Variants of a minibinder against a HIT domain-containing protein

Our target is a HIT domain-containing protein, possibly just one domain of it. The site we are looking at combines loops and helices, with aromatic residues, prolines and leucines among polar and charged neighbours.

Here is the target: MDEWRSDRIGSALRGENPTVMARLPGAFAVIGDVQWLPGYCVLLVDREGVGSLTDLEPDERLQYLASMATLGGAVESACRTTDGGFRRLNFEILGNTDEFLHAHVWPRYDWEPAERVTKPVWLYPAEFWTLPSLRLGPQHDRLRSMITTELVRRGAAAVSH

And here is the starting minibinder, 63 residues long: EKLIKHEKIAEGREILIWKDGDKYYLLLIDKTGKGGPKPMEKFDTKEEVDARAEKIKKEIEAQ

In silico complex, binder last:
Amino acid sequence: MDEWRSDRIGSALRGENPTVMARLPGAFAVIGDVQWLPGYCVLLVDREGVGSLTDLEPDERLQYLASMATLGGAVESACRTTDGGFRRLNFEILGNTDEFLHAHVWPRYDWEPAERVTKPVWLYPAEFWTLPSLRLGPQHDRLRSMITTELVRRGAAAVSH
Amino acid sequence: EKLIKHEKIAEGREILIWKDGDKYYLLLIDKTGKGGPKPMEKFDTKEEVDARAEKIKKEIEAQ
Repeated sequence: MDEWRSDRIGSALRGENPTVMARLPGAFAVIGDVQWLPGYCVLLVDREGVGSLTDLEPDERLQYLASMATLGGAVESACRTTDGGFRRLNFEILGNTDEFLHAHVWPRYDWEPAERVTKPVWLYPAEFWTLPSLRLGPQHDRLRSMITTELVRRGAAAVSH
Repeated sequence: EKLIKHEKIAEGREILIWKDGDKYYLLLIDKTGKGGPKPMEKFDTKEEVDARAEKIKKEIEAQ
């Protein structure tokens, strides 16, 4: 039923990916699948066949990085507004499991456990990644809308769903 | 890090408690959307985090 989960870029290109908040140069800004760190977002490349940042031509590579920075600004602005514990963003371009170019924008918070707050988010226990209750749901709609508003203020094209 | 409790306390509401380092942490997962996402709460002792969990349960039961 959720065909977009196995076709993230293709569904975004067709306007069928419900997580897309906005289009940016060379990219789609999407709300993240888990939200126990509220405001987690992903920047998808906006075309098929791109596996890593360096597969892009140099100017396109810089454009993608600029869009990543724009998403970061929007996420930080929205998260600081909603939570005084906002600490900083972590930006990560990996691609080891999902082998298309995408960037993670992780909000990090001062209320995170002391053993976790100074480490990559991927070191959180397996339970955080597997519990359905920690996934994106309707309770995250307000923050998603705030991030979308900030993206539009920064020049993105919002995507209605 | 050690997960101590994962309890459904009402429709759409769950409590997650774990120990990380020498502290205890509580997260209220509230899928009803009221109040938005909740920060994790930090406690020095298991007794304190358990008391907090019971208070949350009672507040929800009183609704």

Every structure here is predicted, and every binding verdict is computed from those structures rather than measured. Each design makes one swap in the best binder so far, which we call the reference.

1. We begin with Y25L, and predicted binding is reduced. Tyr25, on the binder's third strand, rests against the target's Pro113 and hydrogen-bonds to the backbone of its Ala114. With leucine, the model cannot place the binder reliably. Leucine has neither ring nor hydroxyl, so it probably gives up both interactions.

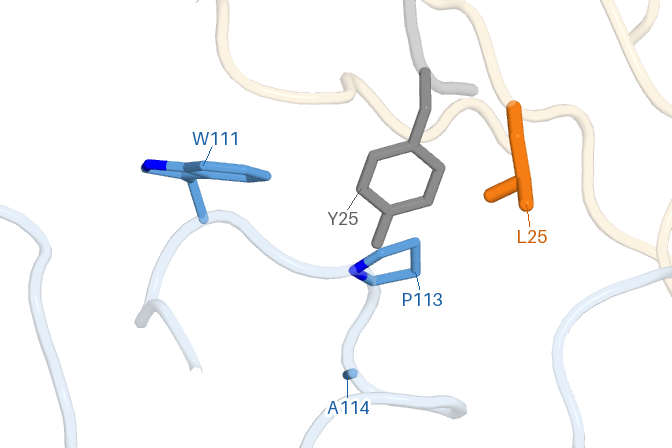
Y25L near target Trp111, Pro113 and Ala114, with the old side chain in gray, the new one in orange and target residues in blue. Each close-up shows one of several predicted models, with close polar atoms joined by dashes; the text counts only contacts that most of the models share.

2. W18Y is computed to be unfavorable. On the binder's second strand, Trp18 lies against target Pro113 and Phe128, while the tyrosine version finds no dependable pose. A smaller, more polar ring may cover that nonpolar patch less well.

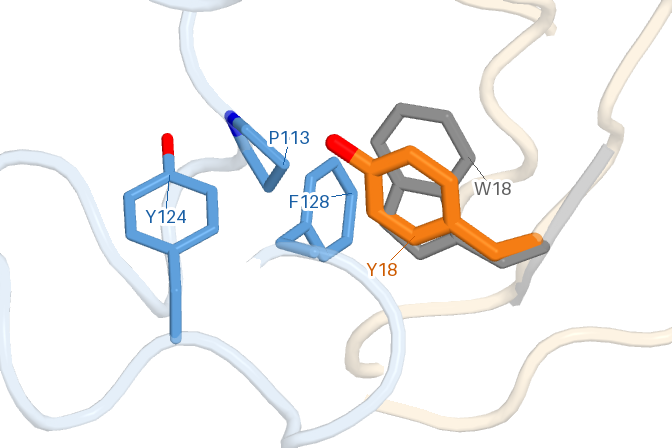
W18Y laid onto the reference pose, with target Pro113, Tyr124 and Phe128.

3. L16M is predicted to diminish binding. The binder's Leu16, also on the second strand, touches target Phe128 and Leu131. Methionine leaves the docking uncertain. It is hydrophobic too, so leucine's compact, branched shape may be what counts.

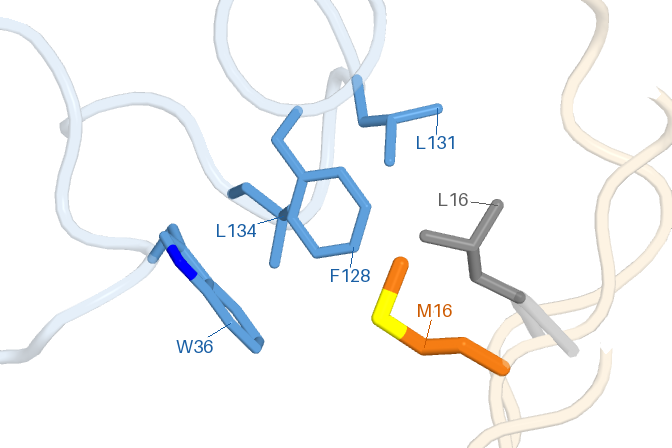
L16M among target Trp36, Phe128, Leu131 and Leu134.

4. With Y25W, the design is less likely to bind, by the model. No trustworthy complex emerges. Tryptophan could still offer target Pro113 a ring, but it is bulkier and presumably cannot reproduce tyrosine's hydrogen bond to the target backbone.

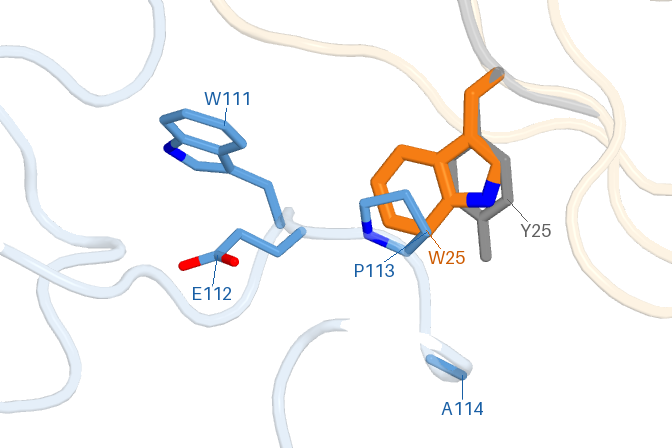
Y25W laid onto the reference pose, with target Trp111, Glu112, Pro113 and Ala114.

5. Next is G36A, which reduces predicted binding. Gly36 sits in a binder loop and only grazes target Gln139, yet with alanine the pose becomes unreliable. So faint a contact explains little. Perhaps the loop needs backbone angles that glycine adopts more easily.

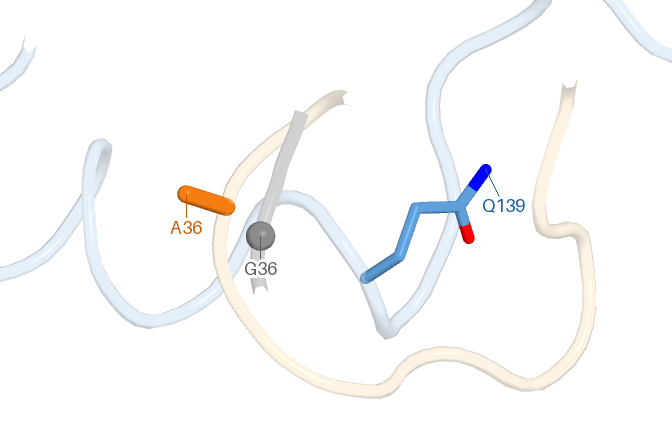
G36A laid onto the reference pose, beside target Gln139.

6. For G12N, predicted binding is improved. Neither glycine nor asparagine keeps a consistent contact with the target from this binder loop, so the interface offers no explanation. Asparagine might steady the turn leading into the second strand. This design becomes the reference, and we carry G12N forward.

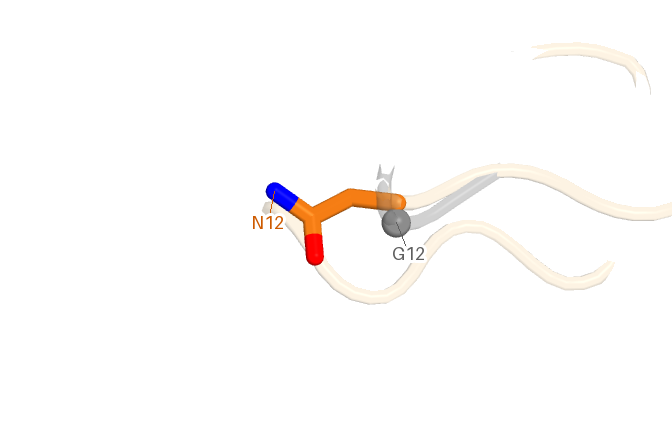
G12N, with no target residue near enough to draw.

7. D20N is computed to be strongly unfavorable. Asp20, on the binder's second strand, sits against target Pro113 and Glu115 and forms a salt bridge with target Arg116. With asparagine, no reliable pose remains. Notice that the swap nearly preserves shape while removing the charge, which points to the salt bridge as the important loss.

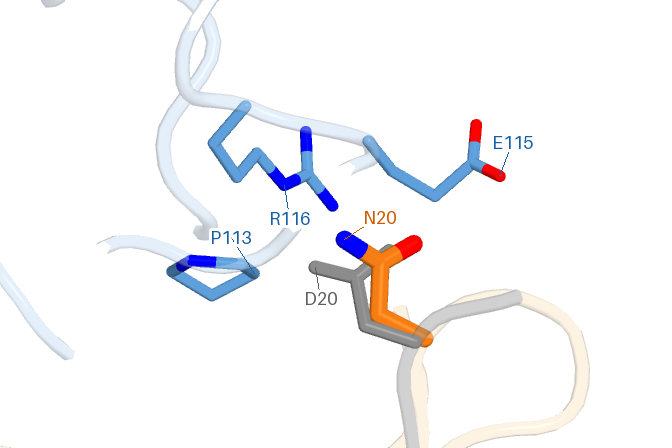
D20N laid onto the reference pose, with target Pro113, Glu115 and Arg116.

8. W18M makes the design less likely to bind, by the model. The binder's placement is in doubt, and a flexible chain probably cannot replace the flat face that tryptophan presents to target Pro113 and Phe128. Together with the tyrosine result, this suggests a need for the large ring system.

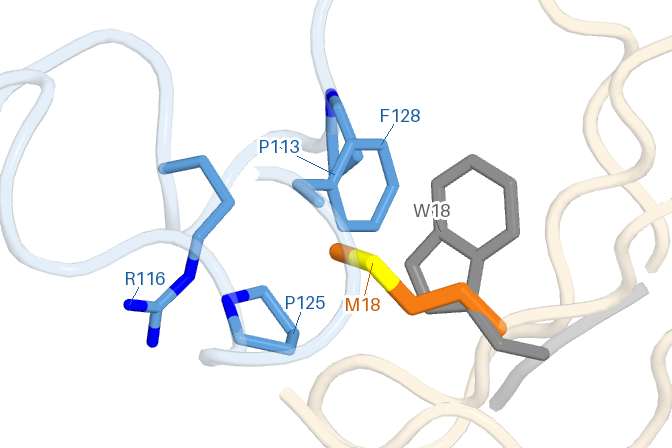
W18M with target Pro113, Arg116, Pro125 and Phe128.

9. With D20K, predicted binding is sharply reduced. The model settles on no convincing complex. Lysine would put a positive charge beside target Arg116, and any attraction to target Glu115 apparently fails to compensate. Both the neutral and the positive replacement argue for an acid here.

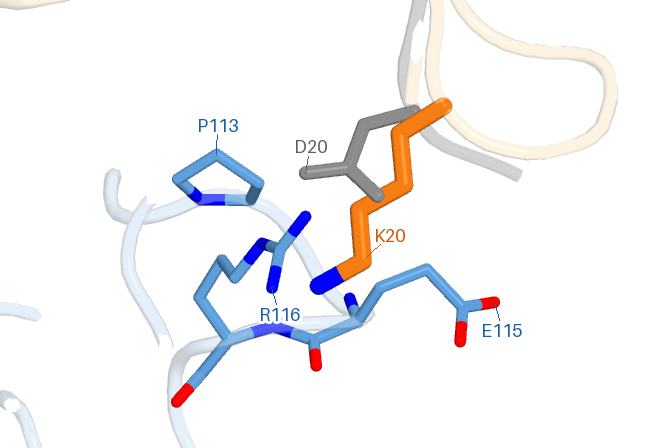
D20K laid onto the reference pose, with target Pro113, Glu115 and Arg116.

10. I29R leaves predicted binding essentially unchanged. From the binder's third strand, Ile29 contacts target Ser133 and Leu134. Arginine instead lies against target Trp36 and Trp111 and hydrogen-bonds to the backbone of that Trp36, with the binder in a different pose. The new contacts may simply offset the old ones. The reference keeps isoleucine.

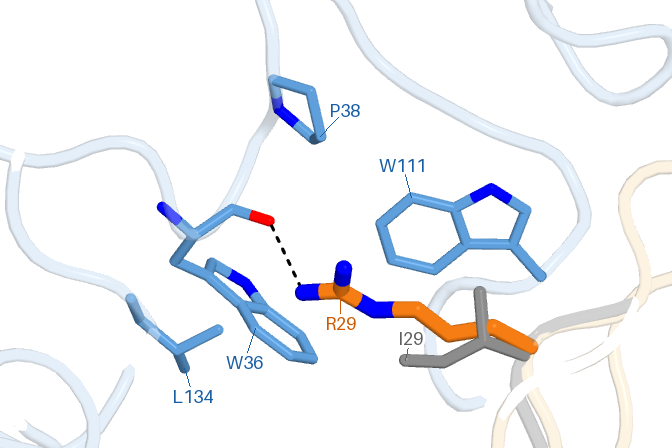
I29R with the earlier binder laid onto the new pose, showing target Trp36, Pro38, Trp111 and Leu134.

11. H6W is predicted to diminish binding. His6, on the binder's first strand, leans on target Leu131. Tryptophan often pairs well with leucine, but here it yields no secure pose, possibly because the larger ring does not fit.

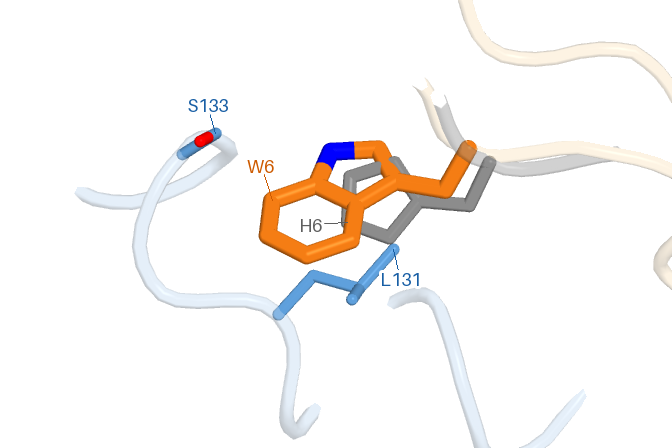
H6W beside target Leu131 and Ser133.

12. Y25A is computed to be unfavorable. A methyl group can supply neither the ring against target Pro113 nor the hydrogen bond to target Ala114, and the docking becomes uncertain. Small, branched and larger aromatic replacements all rank below tyrosine, suggesting that its ring and hydroxyl work together.

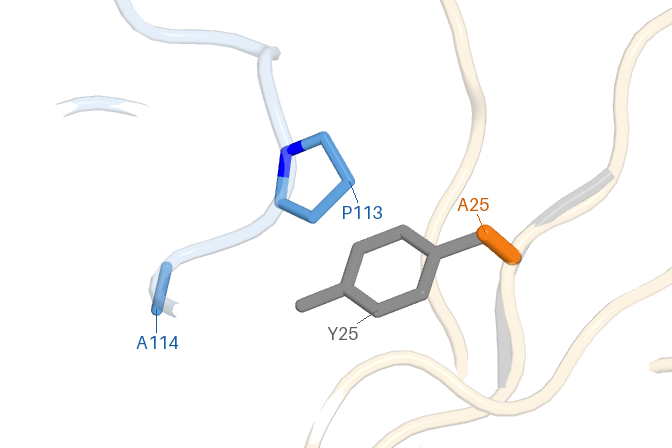
Y25A laid onto the reference pose, with target Pro113 and Ala114.

13. We return to L16M, now on the G12N reference, and predicted binding is again reduced. Where leucine meets target Phe128 and Leu131, methionine merely brushes target Leu134. The binder shifts, so that its Trp18 leaves target Pro113 and its Ile29 leaves target Ser133 and Leu134. Leucine seems to help seat its neighbours.

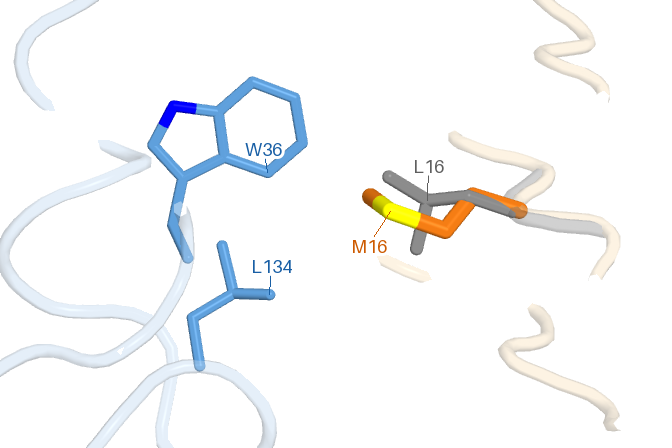
L16M with the earlier binder laid onto the new pose, showing target Trp36 and Leu134.

14. The H6N design is less likely to bind, by the model. Histidine's packing against target Leu131 gives way to glancing contacts with that residue and target Ser133. Recall the tryptophan result: a modest ring appears to suit this spot better than a smaller or larger side chain.

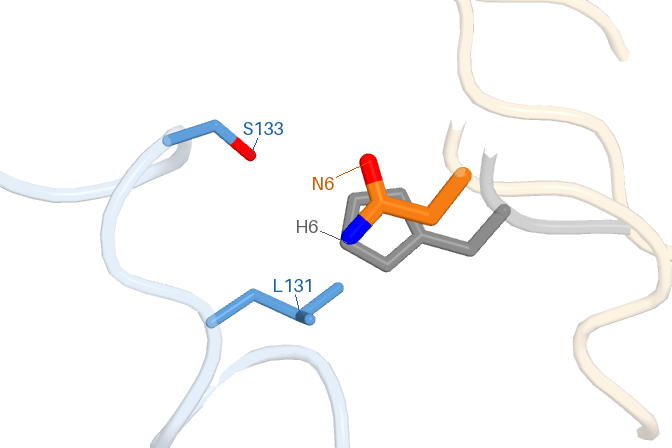
H6N beside target Leu131 and Ser133.

15. E1R is predicted to diminish binding greatly. Glu1, at the binder's amino terminus, only skims target Arg116 and Pro125 in the reference, and the arginine version has no reliable pose. Losing such light contacts hardly explains so large an effect. Repulsion from target Arg116 is a plausible contributor.

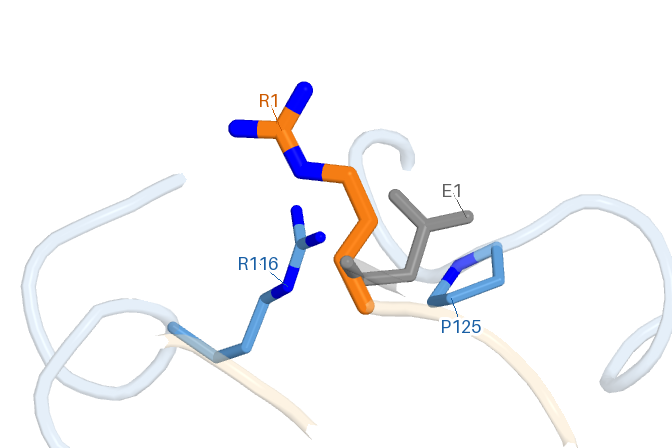
E1R near target Arg116 and Pro125.

16. P39W is computed to be highly unfavorable. Pro39, in a binder loop, nestles against target Trp111, a common pairing of proline with an aromatic ring. After the swap, the model cannot dock the binder with confidence. Tryptophan may both crowd the site and release the backbone restraint that proline provides.

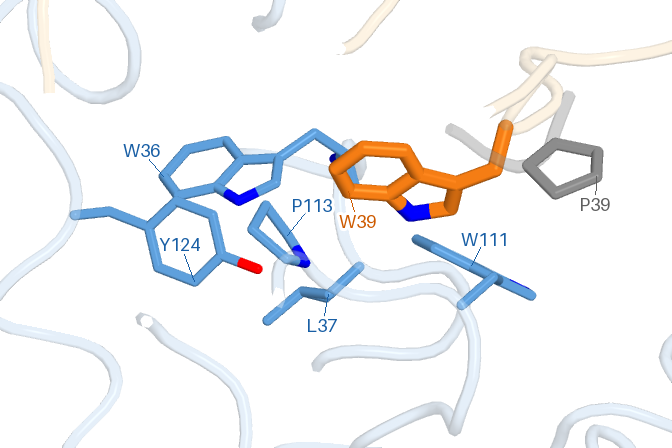
P39W laid onto the reference pose, with target Trp36, Leu37, Trp111, Pro113 and Tyr124.

17. G35N is predicted to boost binding greatly. Gly35, in a binder loop, has no lasting target contact, and asparagine just reaches target Gln139. Elsewhere, binder Leu16 picks up target Leu134, and binder Pro37 picks up target His140. Meanwhile, binder Ile29 loses target Ser133 and Leu134, and binder Lys31 loses target Gln139. The loop may be reseating the interface, although this exchange does not clearly explain the size of the gain. G35N joins G12N in the reference.

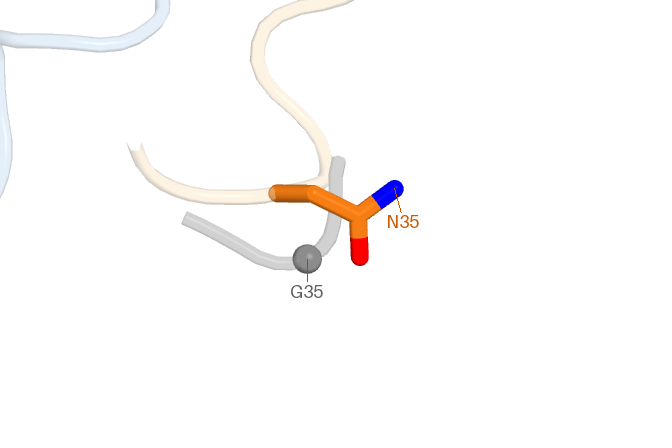
G35N, with no target residue near enough to draw.

18. With E1M, predicted binding is much improved. In the current reference, the binder's Glu1 touches target Pro125 but lies near the like charge of target Glu127. Methionine settles against target Pro113, Arg116, Tyr124, Pro125 and Phe128. Binder Ile29 regains target Ser133, while binder Leu16 loses target Leu134 and binder Asp20 loses target Pro113. A neutral, flexible chain probably fills this ring-lined patch without the repulsion either glutamate or arginine would face. We keep the swap.

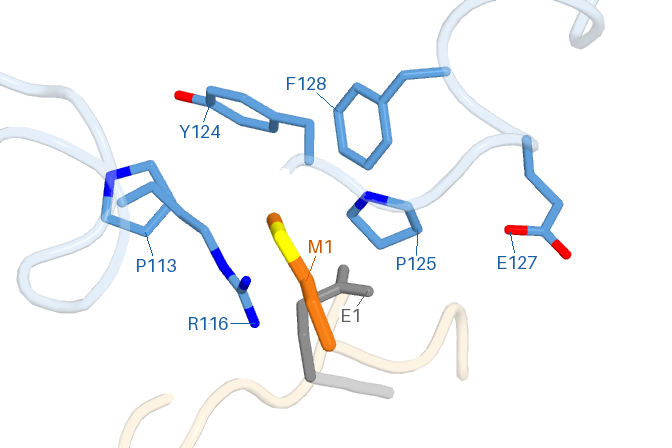
E1M among target Pro113, Arg116, Tyr124, Pro125, Glu127 and Phe128.

The best design overall is therefore E1M+G12N+G35N. Its interface is modelled with confidence, and its predicted binding is greatly improved over the start.

Here is its sequence: MKLIKHEKIAENREILIWKDGDKYYLLLIDKTGKNGPKPMEKFDTKEEVDARAEKIKKEIEAQ

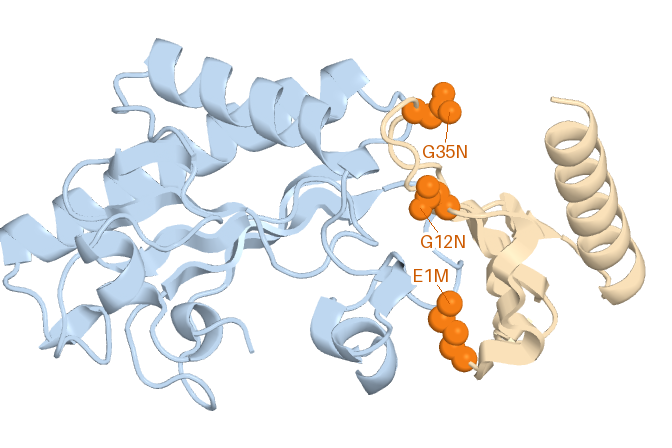
The whole final complex, with the target in pale blue, the binder in pale orange and the E1M+G12N+G35N side chains as orange spheres.

So what does this target want? The predictions favor nonpolar cover for the surface around its Trp111, Pro113 and Phe128. The binder supplies that with a flexible Met1, a broad Trp18 and a compact Pro39, along with Met40, which is untested. They also favor two polar anchors: binder Asp20 paired with target Arg116, and binder Tyr25 bonded to the backbone of target Ala114.

Around that core, the model prefers binder His6, which ends up hydrogen-bonded to target Ser133, and binder Leu16, although it is not a prominent contact in the final complex. In the binder's loops it favors asparagine at positions 12 and 35 and glycine at 36, despite little direct contact. Binder position 29 tolerates arginine, but in a different pose.

Above all, the predictions advise against removing the binder's negative charge at position 20, placing arginine at position 1 or putting a bulky ring at position 39. Even conservative swaps at its positions 16 and 18 carry a predicted cost, so shape appears to matter alongside chemical class.